# Side-chain recognition in a minibinder for an RNase III inhibitor

The target is an RNase III inhibitor from Actinomycetes.

Target sequence: MIEVVLGDITDETVDAIVTAANESLLGGGGVDWAVHQAAGPRLAQAGAAIAPCLPGDAMATPAFDLEPPVKYVIHTVGPVWDGGAYGEADTLASCYRRCLQVADELQVRSIAFPAVATGVYGFPPASAARIAVATIRSTRTTVSLIRLVAFDQATHDLLVEATRTDDLAVEENPHR

Starting binder sequence: MREYTKEELERMQNIIKGEMYAKLLEKAQEEKWSQEEFERRKEALYARFDREFEELVEKGRYDEIEKLREEILEEI

This is the structural model for those sequences.
């Protein structure tokens, strides 16, 4: 089940939240700043101990002060957009796939994703939304609830549009 | 003196920066820094630490890294 919601990912009541991290896992801007502030100072120390996390990959730490209810933070590193010729779309899809694989390994049942790579990293937002939905829907996982958390209305509307576009593609090719 | 691989030194550098981040975040929360103020202080401190750490590595003065770590963390 995919739900698209408008809000602050640090307010989610799910087993794991995803943060848009940098390779060093030290904490960055945007969503990552909010996640680090909410989880407290131990998050950066835990991230640093397991870094690096390469673009397209994901790694987990405890959620620290986000627990309860959040048990884990899953750190993923999106591509920096440079025109689309360097595999950025595939790297972004890999972020979502790897996060779900990590979530399965942790046996979590619910996960919340931010809009990976669309802020300072510059991935075109409409394309990023389509990749997120298509990748999540095509990835086999034991996670039963997936929430796509948009920080603003524009991102929310793009994610909703992406779910409608993918619904039509599934209807035309139902064995996908 | 023990030799370190490049990867070991990068990991050591990152772990210390994680400690610096943790202490900066505690201070930011106590003193209610804006995100901009936090980022500015973090960038300045990381730049100084990176420069001094890399100088010690270049000169093979690995035994002085712990002292650098202690001095930087005390400054926060």
């Amino acid at each position: 089940m995919i739900e698209v919601v408008l809000g602050d990912i640090t307010d989610e009541t799910v087993d794991a939240i995803v943060t848009a991290a940098n390779e060093s896992l030290l904490g960055g801007g945007g969503v990552d700043w909010a996640v680090h502030q909410a989880a407290g100072p131990r998050l950066a120390q835990a991230g640093a101990a397991i870094a690096p996390c390469l673009p397209g990959d994901a790694m987990a730490t405890p959620a620290f002060d986000l627990e309860p209810p959040v048990k884990y933070v899953i750190h993923t590193v999106g591509p920096v957009w440079d025109g689309g010729a360097y595999g950025e779309a595939d790297t972004l899809a890999s972020c979502y796939r790897r996060c779900l694989q990590v979530a399965d390994e942790l046996q979590v049942r619910s996960i919340a994703f931010p809009a990976v790579a669309t802020g300072v990293y510059g991935f075109p937002p409409a394309s990023a939304a389509r990749i997120a939905v298509a990748t999540i829907r095509s990835t086999r996982t034991t996670v039963s609830l997936i929430r796509l958390v948009a920080f603003d209305q524009a991102t929310h509307d793009l994610l909703v549009e992406a779910t409608r576009t993918d619904d039509l593609a599934v209807e035309e090719n139902p064995h996908r | 003196m023990r030799e370190y691989t490049k990867e070991e030194l990068e990991r050591m550098q990152n772990i210390i920066k994680g400690e610096m981040y943790a202490k900066l975040l505690e201070k930011a929360q106590e003193e209610k820094w804006s995100q901009e103020e936090f980022e500015r202080r973090k960038e300045a401190l990381y730049a100084r630490f990176d420069r001094e750490f890399e100088e010690l590595v270049e000169k093979g003065r690995y035994d002085e890294i712990e002292k650098l770590r202690e001095e930087i963390l005390e400054e926060i």

None of these binders has been made or assayed, and all structures and binding effects are computed predictions.

## Step 1: E19D

The mutation E19D is predicted to improve binding. In the binder's first helix, Glu19 only grazes the target's Gln45, whereas Asp19 forms a hydrogen bond with it. Aspartate keeps the charge but is one methylene shorter, which may hold the carboxylate in a better position to meet the amide. The variant becomes the parent sequence, on which further mutations are made.

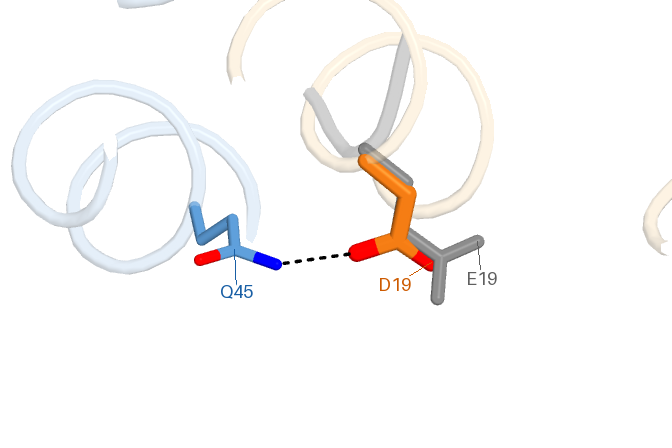
E19D beside the target's Gln45, with the old side chain in gray, the new one in orange and target residues in blue. Dashes in these pictures mark polar contacts in a single prediction; the discussion ignores those that don't recur across predictions.

## Step 2: Q35E

With Q35E, the design ranks about the same as the parent sequence. Gln35, in the second helix, rests against the target's Trp33. Glu35 preserves that contact and adds a hydrogen bond to the backbone of target Gly30, while the binder's Arg11 gains one to the backbone of target Ala49. The cost of drawing a carboxylate out of water may offset these gains. The mutation is not kept.

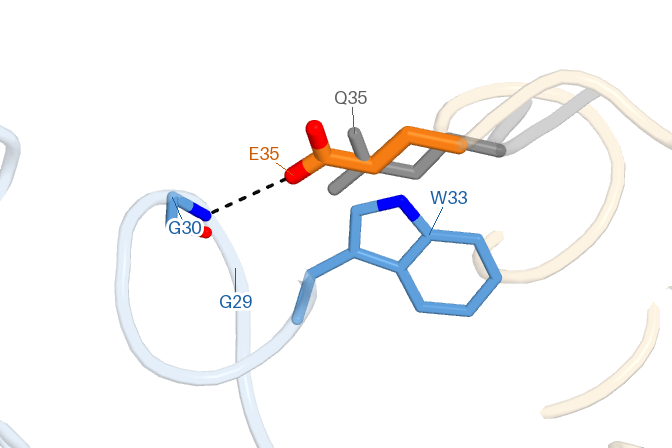
Q35E with the target's Gly29, Gly30 and Trp33.

## Step 3: K17W

K17W makes the design much less likely to bind, by the model. Lysine and tryptophan at this first-helix position both lie against the target's Leu26, but the surrounding contacts change. The binder's Asn14 loses Leu26 and its hydrogen bond to the backbone of target Ser24, and binder Gln29 loses its bond to target Gln37. Binder Leu25 picks up target His36. The rigid indole seems to shift the helix where a flexible lysine fits easily, and Lys17 stays.

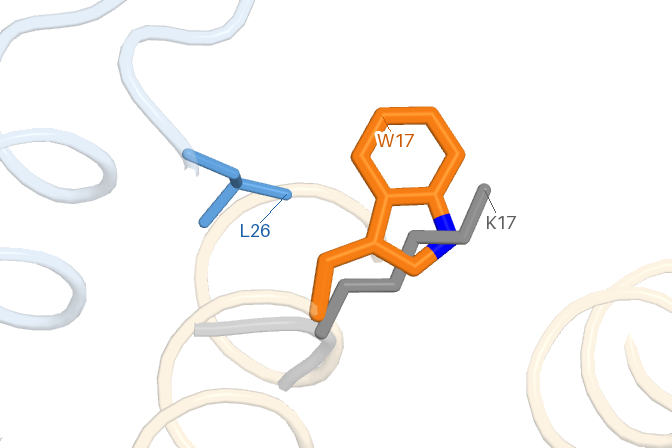
K17W next to the target's Leu26.

## Step 4: L25G+Q35E+K42S

The combination L25G+Q35E+K42S is far inferior by the score and is discarded. Gly25 gives up the leucine's packing on target Trp33 and Gly40, and Ser42 lacks even the lysine's faint contact with target Gly27. Glu35 touches target Gly29 and Trp33 and again bonds to Gly30. Elsewhere in the binder, Gln29 releases target Gln37, and Asn14 exchanges its Leu26 contact for a hydrogen bond to the backbone of target Ala48.

Since Q35E alone is neutral, suspicion falls on the other two mutations. Glycine both removes a hydrophobic side chain and tends to destabilize a helix, but its effect cannot be separated from that of K42S.

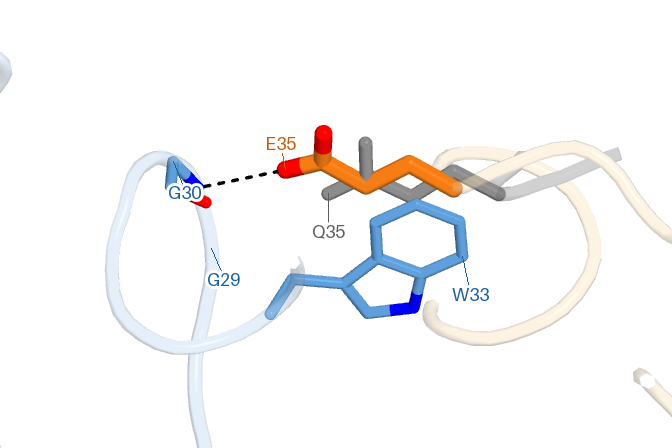
Q35E, one mutation of the three, with the target's Gly29, Gly30 and Trp33.

## Step 5: E39M

Predicted binding is essentially unchanged by E39M. Glu39, in the second helix, has no lasting contact with the target, while Met39 reaches Gly28 in the target's glycine-rich loop. The binder's Gln35 also gains a hydrogen bond to the backbone of Gly30. Methionine can lie against the exposed backbone of such a loop, but the added contact is apparently too modest to matter alone. The parent sequence is retained.

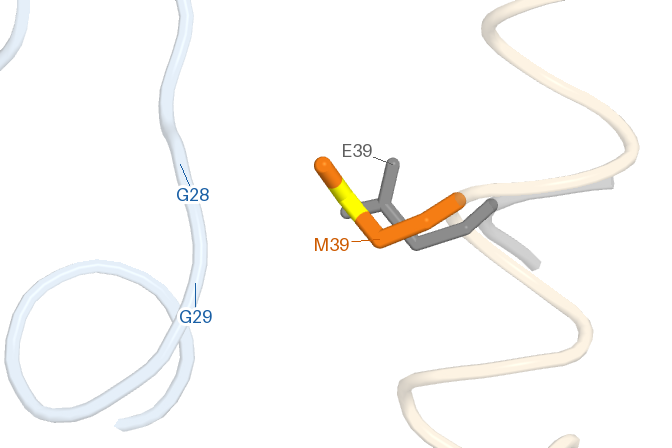
E39M near the target's Gly28 and Gly29.

## Step 6: L25V

The L25V variant is predicted to bind worse. Leu25 extends from the first helix to the target's Trp33 and Gly40; valine touches Gly40 and Pro41 but no longer reaches the tryptophan. The hydrogen bond from binder Gln29 to target Gln37 also disappears. Both side chains are hydrophobic, so leucine's length, and perhaps its greater preference for helices, appears to count. Leu25 remains.

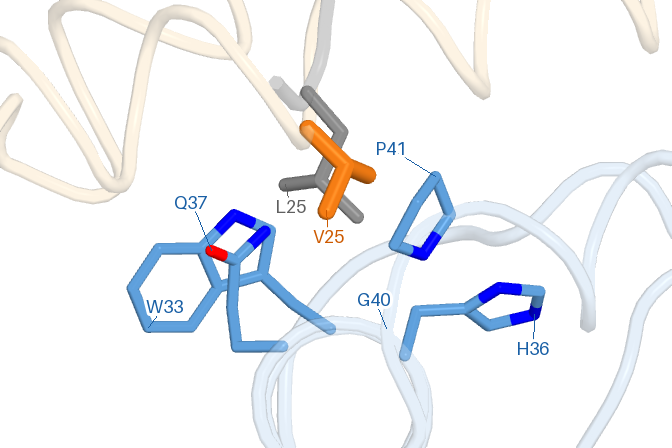
L25V among the target's Trp33, His36, Gln37, Gly40 and Pro41.

## Step 7: E39P

E39P ranks worse than the parent sequence and is dropped. Neither glutamate nor proline holds a steady contact with the target, so the contacts offer no explanation. Proline lacks the backbone amide hydrogen needed for helical hydrogen bonding, and may distort the second helix where methionine is tolerated.

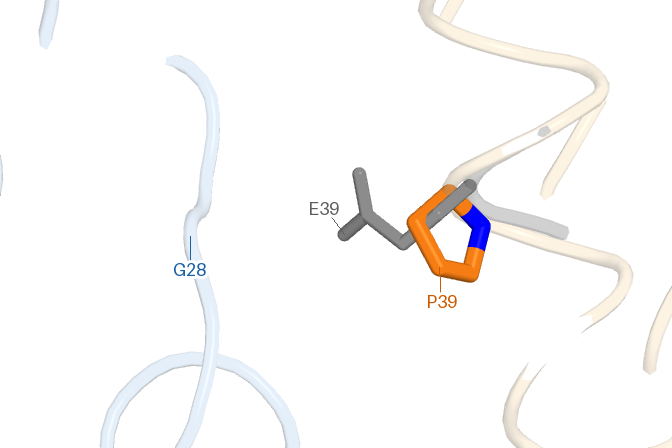
E39P near the target's Gly28.

## Step 8: N14V

N14V is predicted to impair binding. Asn14, in the first helix, hydrogen-bonds to the backbone of target Ser24 and leans on Leu26 in the same loop. Valine makes neither contact and touches only target Ala48. A loop with available backbone polar groups probably suits a small amide better than a hydrocarbon of similar size, and the asparagine is kept.

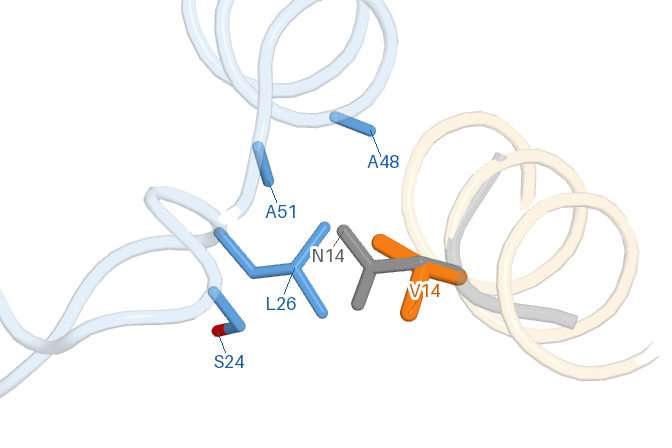
N14V with the target's Ser24, Leu26, Ala48 and Ala51.

## Step 9: E10Y+Q35E+E39M

Together, E10Y+Q35E+E39M make the design more likely to bind, by the model. Glu10, in the first helix, has no stable partner, but Tyr10 lies against the target's Ala51 and Pro52, a natural surface for an aromatic ring. Glu35 keeps Trp33 and bonds to the Gly30 backbone, and Met39 now touches both Gly28 and Trp33 of the target. Two unchanged binder residues also gain: Asn14 packs against target Ala48 and bonds to its backbone, and Lys42 bonds to the backbone of target Gly27.

Q35E and E39M are each neutral alone, which makes Tyr10 a plausible contributor. It is not tried by itself, however, and the three may cooperate. All three enter the parent sequence, joining Asp19.

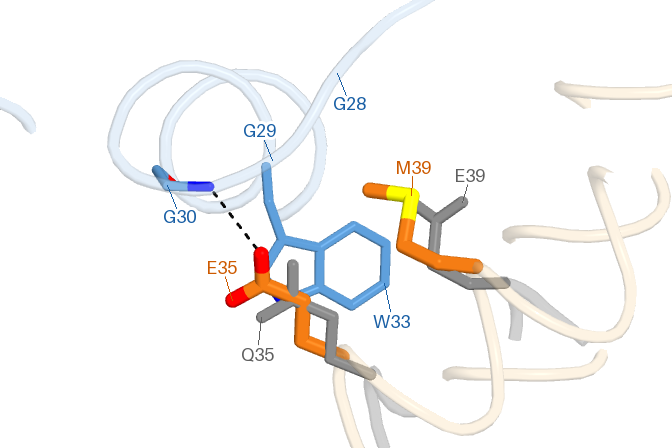
Q35E and E39M with the target's Gly28, Gly29, Gly30 and Trp33.

## Step 10: Y10E+I15L+Q29K

By the score, Y10E+I15L+Q29K is inferior to the parent sequence. Restoring Glu10 removes the contacts with target Ala51 and Pro52, and binder Asn14 stops packing on Ala48. Leu15 sits more closely on target Ala48 and Ala49 than isoleucine does, while Lys29 preserves the bond to the backbone of target Gln37 and adds packing there. The decline is consistent with a useful role for Tyr10, though the other mutations could share responsibility. None is adopted.

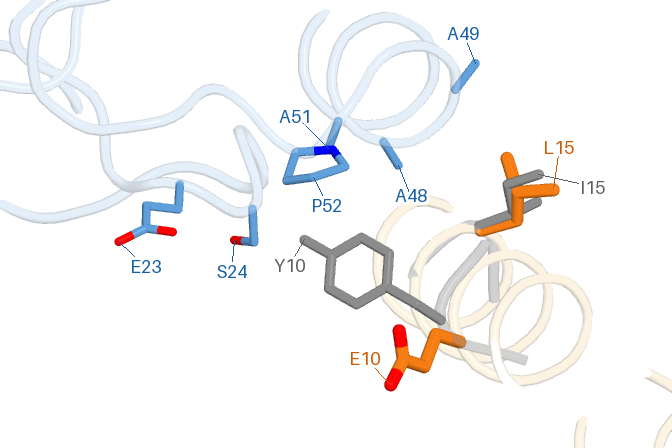
I15L and Y10E with the target's Glu23, Ser24, Ala48, Ala49, Ala51 and Pro52.

## Step 11: E35F

E35F leaves the ranking about where it was. Phenylalanine gives up the glutamate's hydrogen bond to target Gly30 and spreads over Gly28, Gly29 and Trp33. Meanwhile binder Met39 loses Gly28 and Trp33, and binder Lys42 loses its bond to Gly27. The ring seems to take over surface that its neighbors already cover, with no net benefit. Glu35 stays.

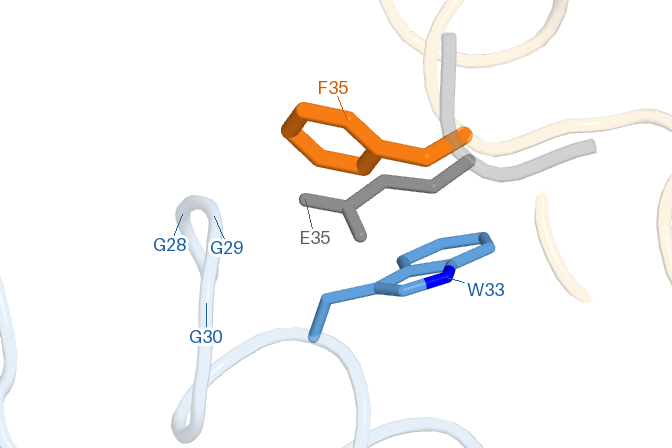
E35F against the target's Gly28, Gly29, Gly30 and Trp33.

## Step 12: K17Y+Y21A+Q29S

K17Y+Y21A+Q29S is predicted to bind far worse and is rejected. Tyr21, in the first helix, spans the target's Leu26, Gly27, His36 and Ala44, whereas alanine merely brushes Leu26 and Ala44. Ser29 loses the glutamine's bond to target Gln37. Tyr17 still meets Leu26, but, as with Trp17, binder Asn14 lets go of Ser24 and Leu26 while binder Leu25 gains His36. Binder Tyr10 also loses target Ala51. Removing the ring at 21 and crowding position 17 are both credible causes, and this step cannot apportion the damage.

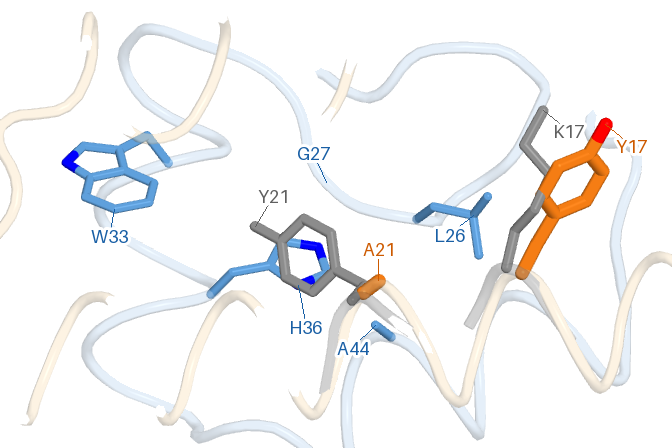
Y21A and K17Y with the target's Leu26, Gly27, Trp33, His36 and Ala44.

## Step 13: L25A

With L25A, the design is less likely to bind, by the model. In the parent sequence, Leu25 now contacts the target's Trp33, Gln37, Gly40 and Pro41; alanine retains only a faint touch on Pro41. As with glycine and valine at this position, binder Gln29 loses its bond to Gln37. Alanine favors helices, so lost packing is a likelier cause than a weakened helix. Leucine is retained.

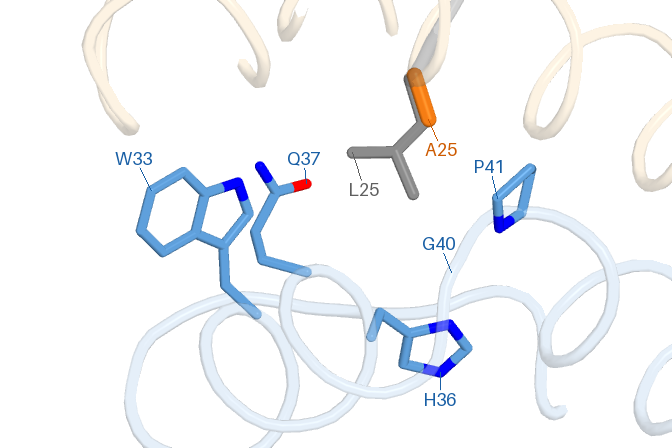
L25A among the target's Trp33, His36, Gln37, Gly40 and Pro41.

## Step 14: N14V+Y21T+M39Y

N14V+Y21T+M39Y ranks far worse and is not carried forward. Val14 keeps the packing on target Ala48 but loses Leu26 and the backbone bonds to Ser24 and Ala48. Thr21 reaches only Ala44 of the tyrosine's partners. Tyr39 bonds to the backbone of target Gly28 and lies on Gly28 and Gly29, leaving Trp33. Elsewhere, binder Leu25 gains His36 and binder Tyr10 loses Ala51. N14V is already unfavorable alone in an earlier parent sequence, and shrinking Tyr21 probably adds to the penalty, although it is not isolated.

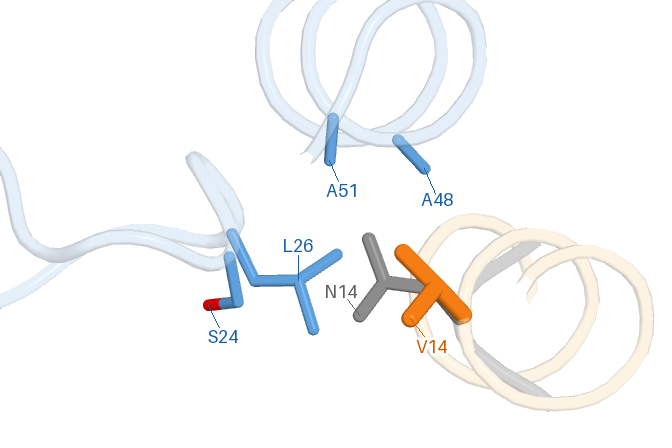
N14V, one mutation of the three, with the target's Ser24, Leu26, Ala48 and Ala51.

## Step 15: N14W

N14W is predicted to impair binding severely. Tryptophan covers the target's Ser24, Leu26, Ala51 and Pro52 but forfeits the asparagine's backbone hydrogen bonds to Ser24 and Ala48. Binder Tyr10 loses Ala51 and Pro52, apparently displaced by the indole. New bonds from binder Arg11 to the backbone of target Ala48 and Ala51 do not compensate. As with valine, nonpolar contact seems a poor substitute for the amide's bonds, and Asn14 stays.

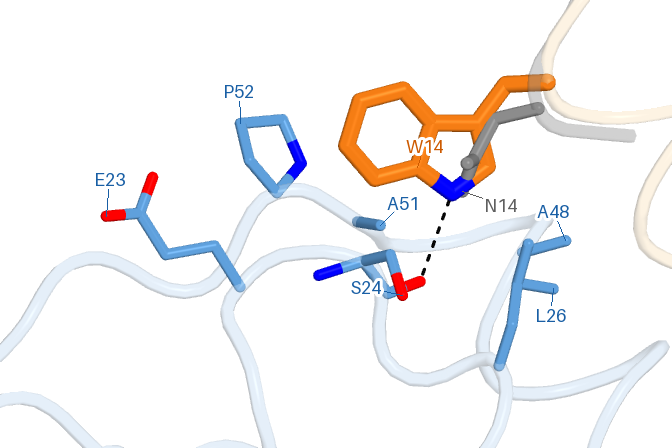
N14W with the target's Glu23, Ser24, Leu26, Ala48, Ala51 and Pro52.

## The final design and the target's preferences

The best design is the one from step 9, carrying E10Y+E19D+Q35E+E39M. It ranks better than the starting binder, and its interface is modelled with confidence.

Final binder sequence: MREYTKEELYRMQNIIKGDMYAKLLEKAQEEKWSEEEFMRRKEALYARFDREFEELVEKGRYDEIEKLREEILEEI

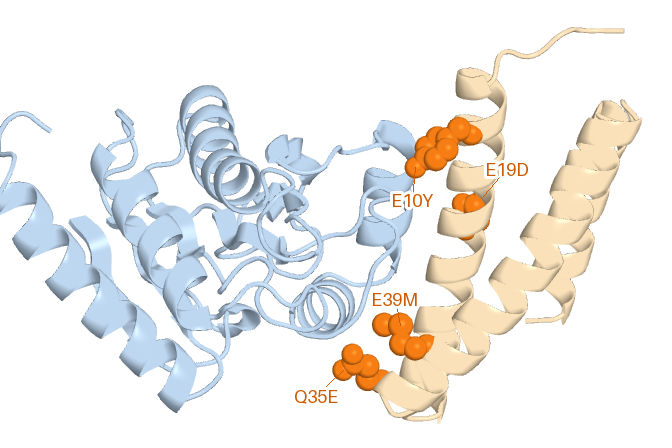
The final complex, with the target in pale blue, the binder in pale orange and the side chains that differ from the start as orange spheres.

The predictions favor a first helix that combines well-fitted packing with precise hydrogen bonds. Binder position 25 needs leucine's reach toward target Trp33, and position 14 a small amide for the backbone of target Ser24 and Ala48. Position 17 does better with flexible lysine than with tryptophan beside target Leu26, and position 19 prefers aspartate to glutamate opposite target Gln45. Tyr21 across target Leu26, Gly27, His36 and Ala44, Tyr10 on Ala51 and Pro52, and Gln29 bonded to Gln37 also appear valuable, though the evidence comes only from combined mutations.

The second helix, facing the target's glycine-rich loop and Trp33, is more permissive where tested: glutamine, glutamate or phenylalanine serves at binder position 35, and glutamate or methionine at 39. The predictions argue against shortening Leu25 or Tyr21, putting a hydrophobic residue at 14 or a bulky ring at 17, and placing proline at 39. Added contacts appear to bring little when they displace those a neighbor already makes.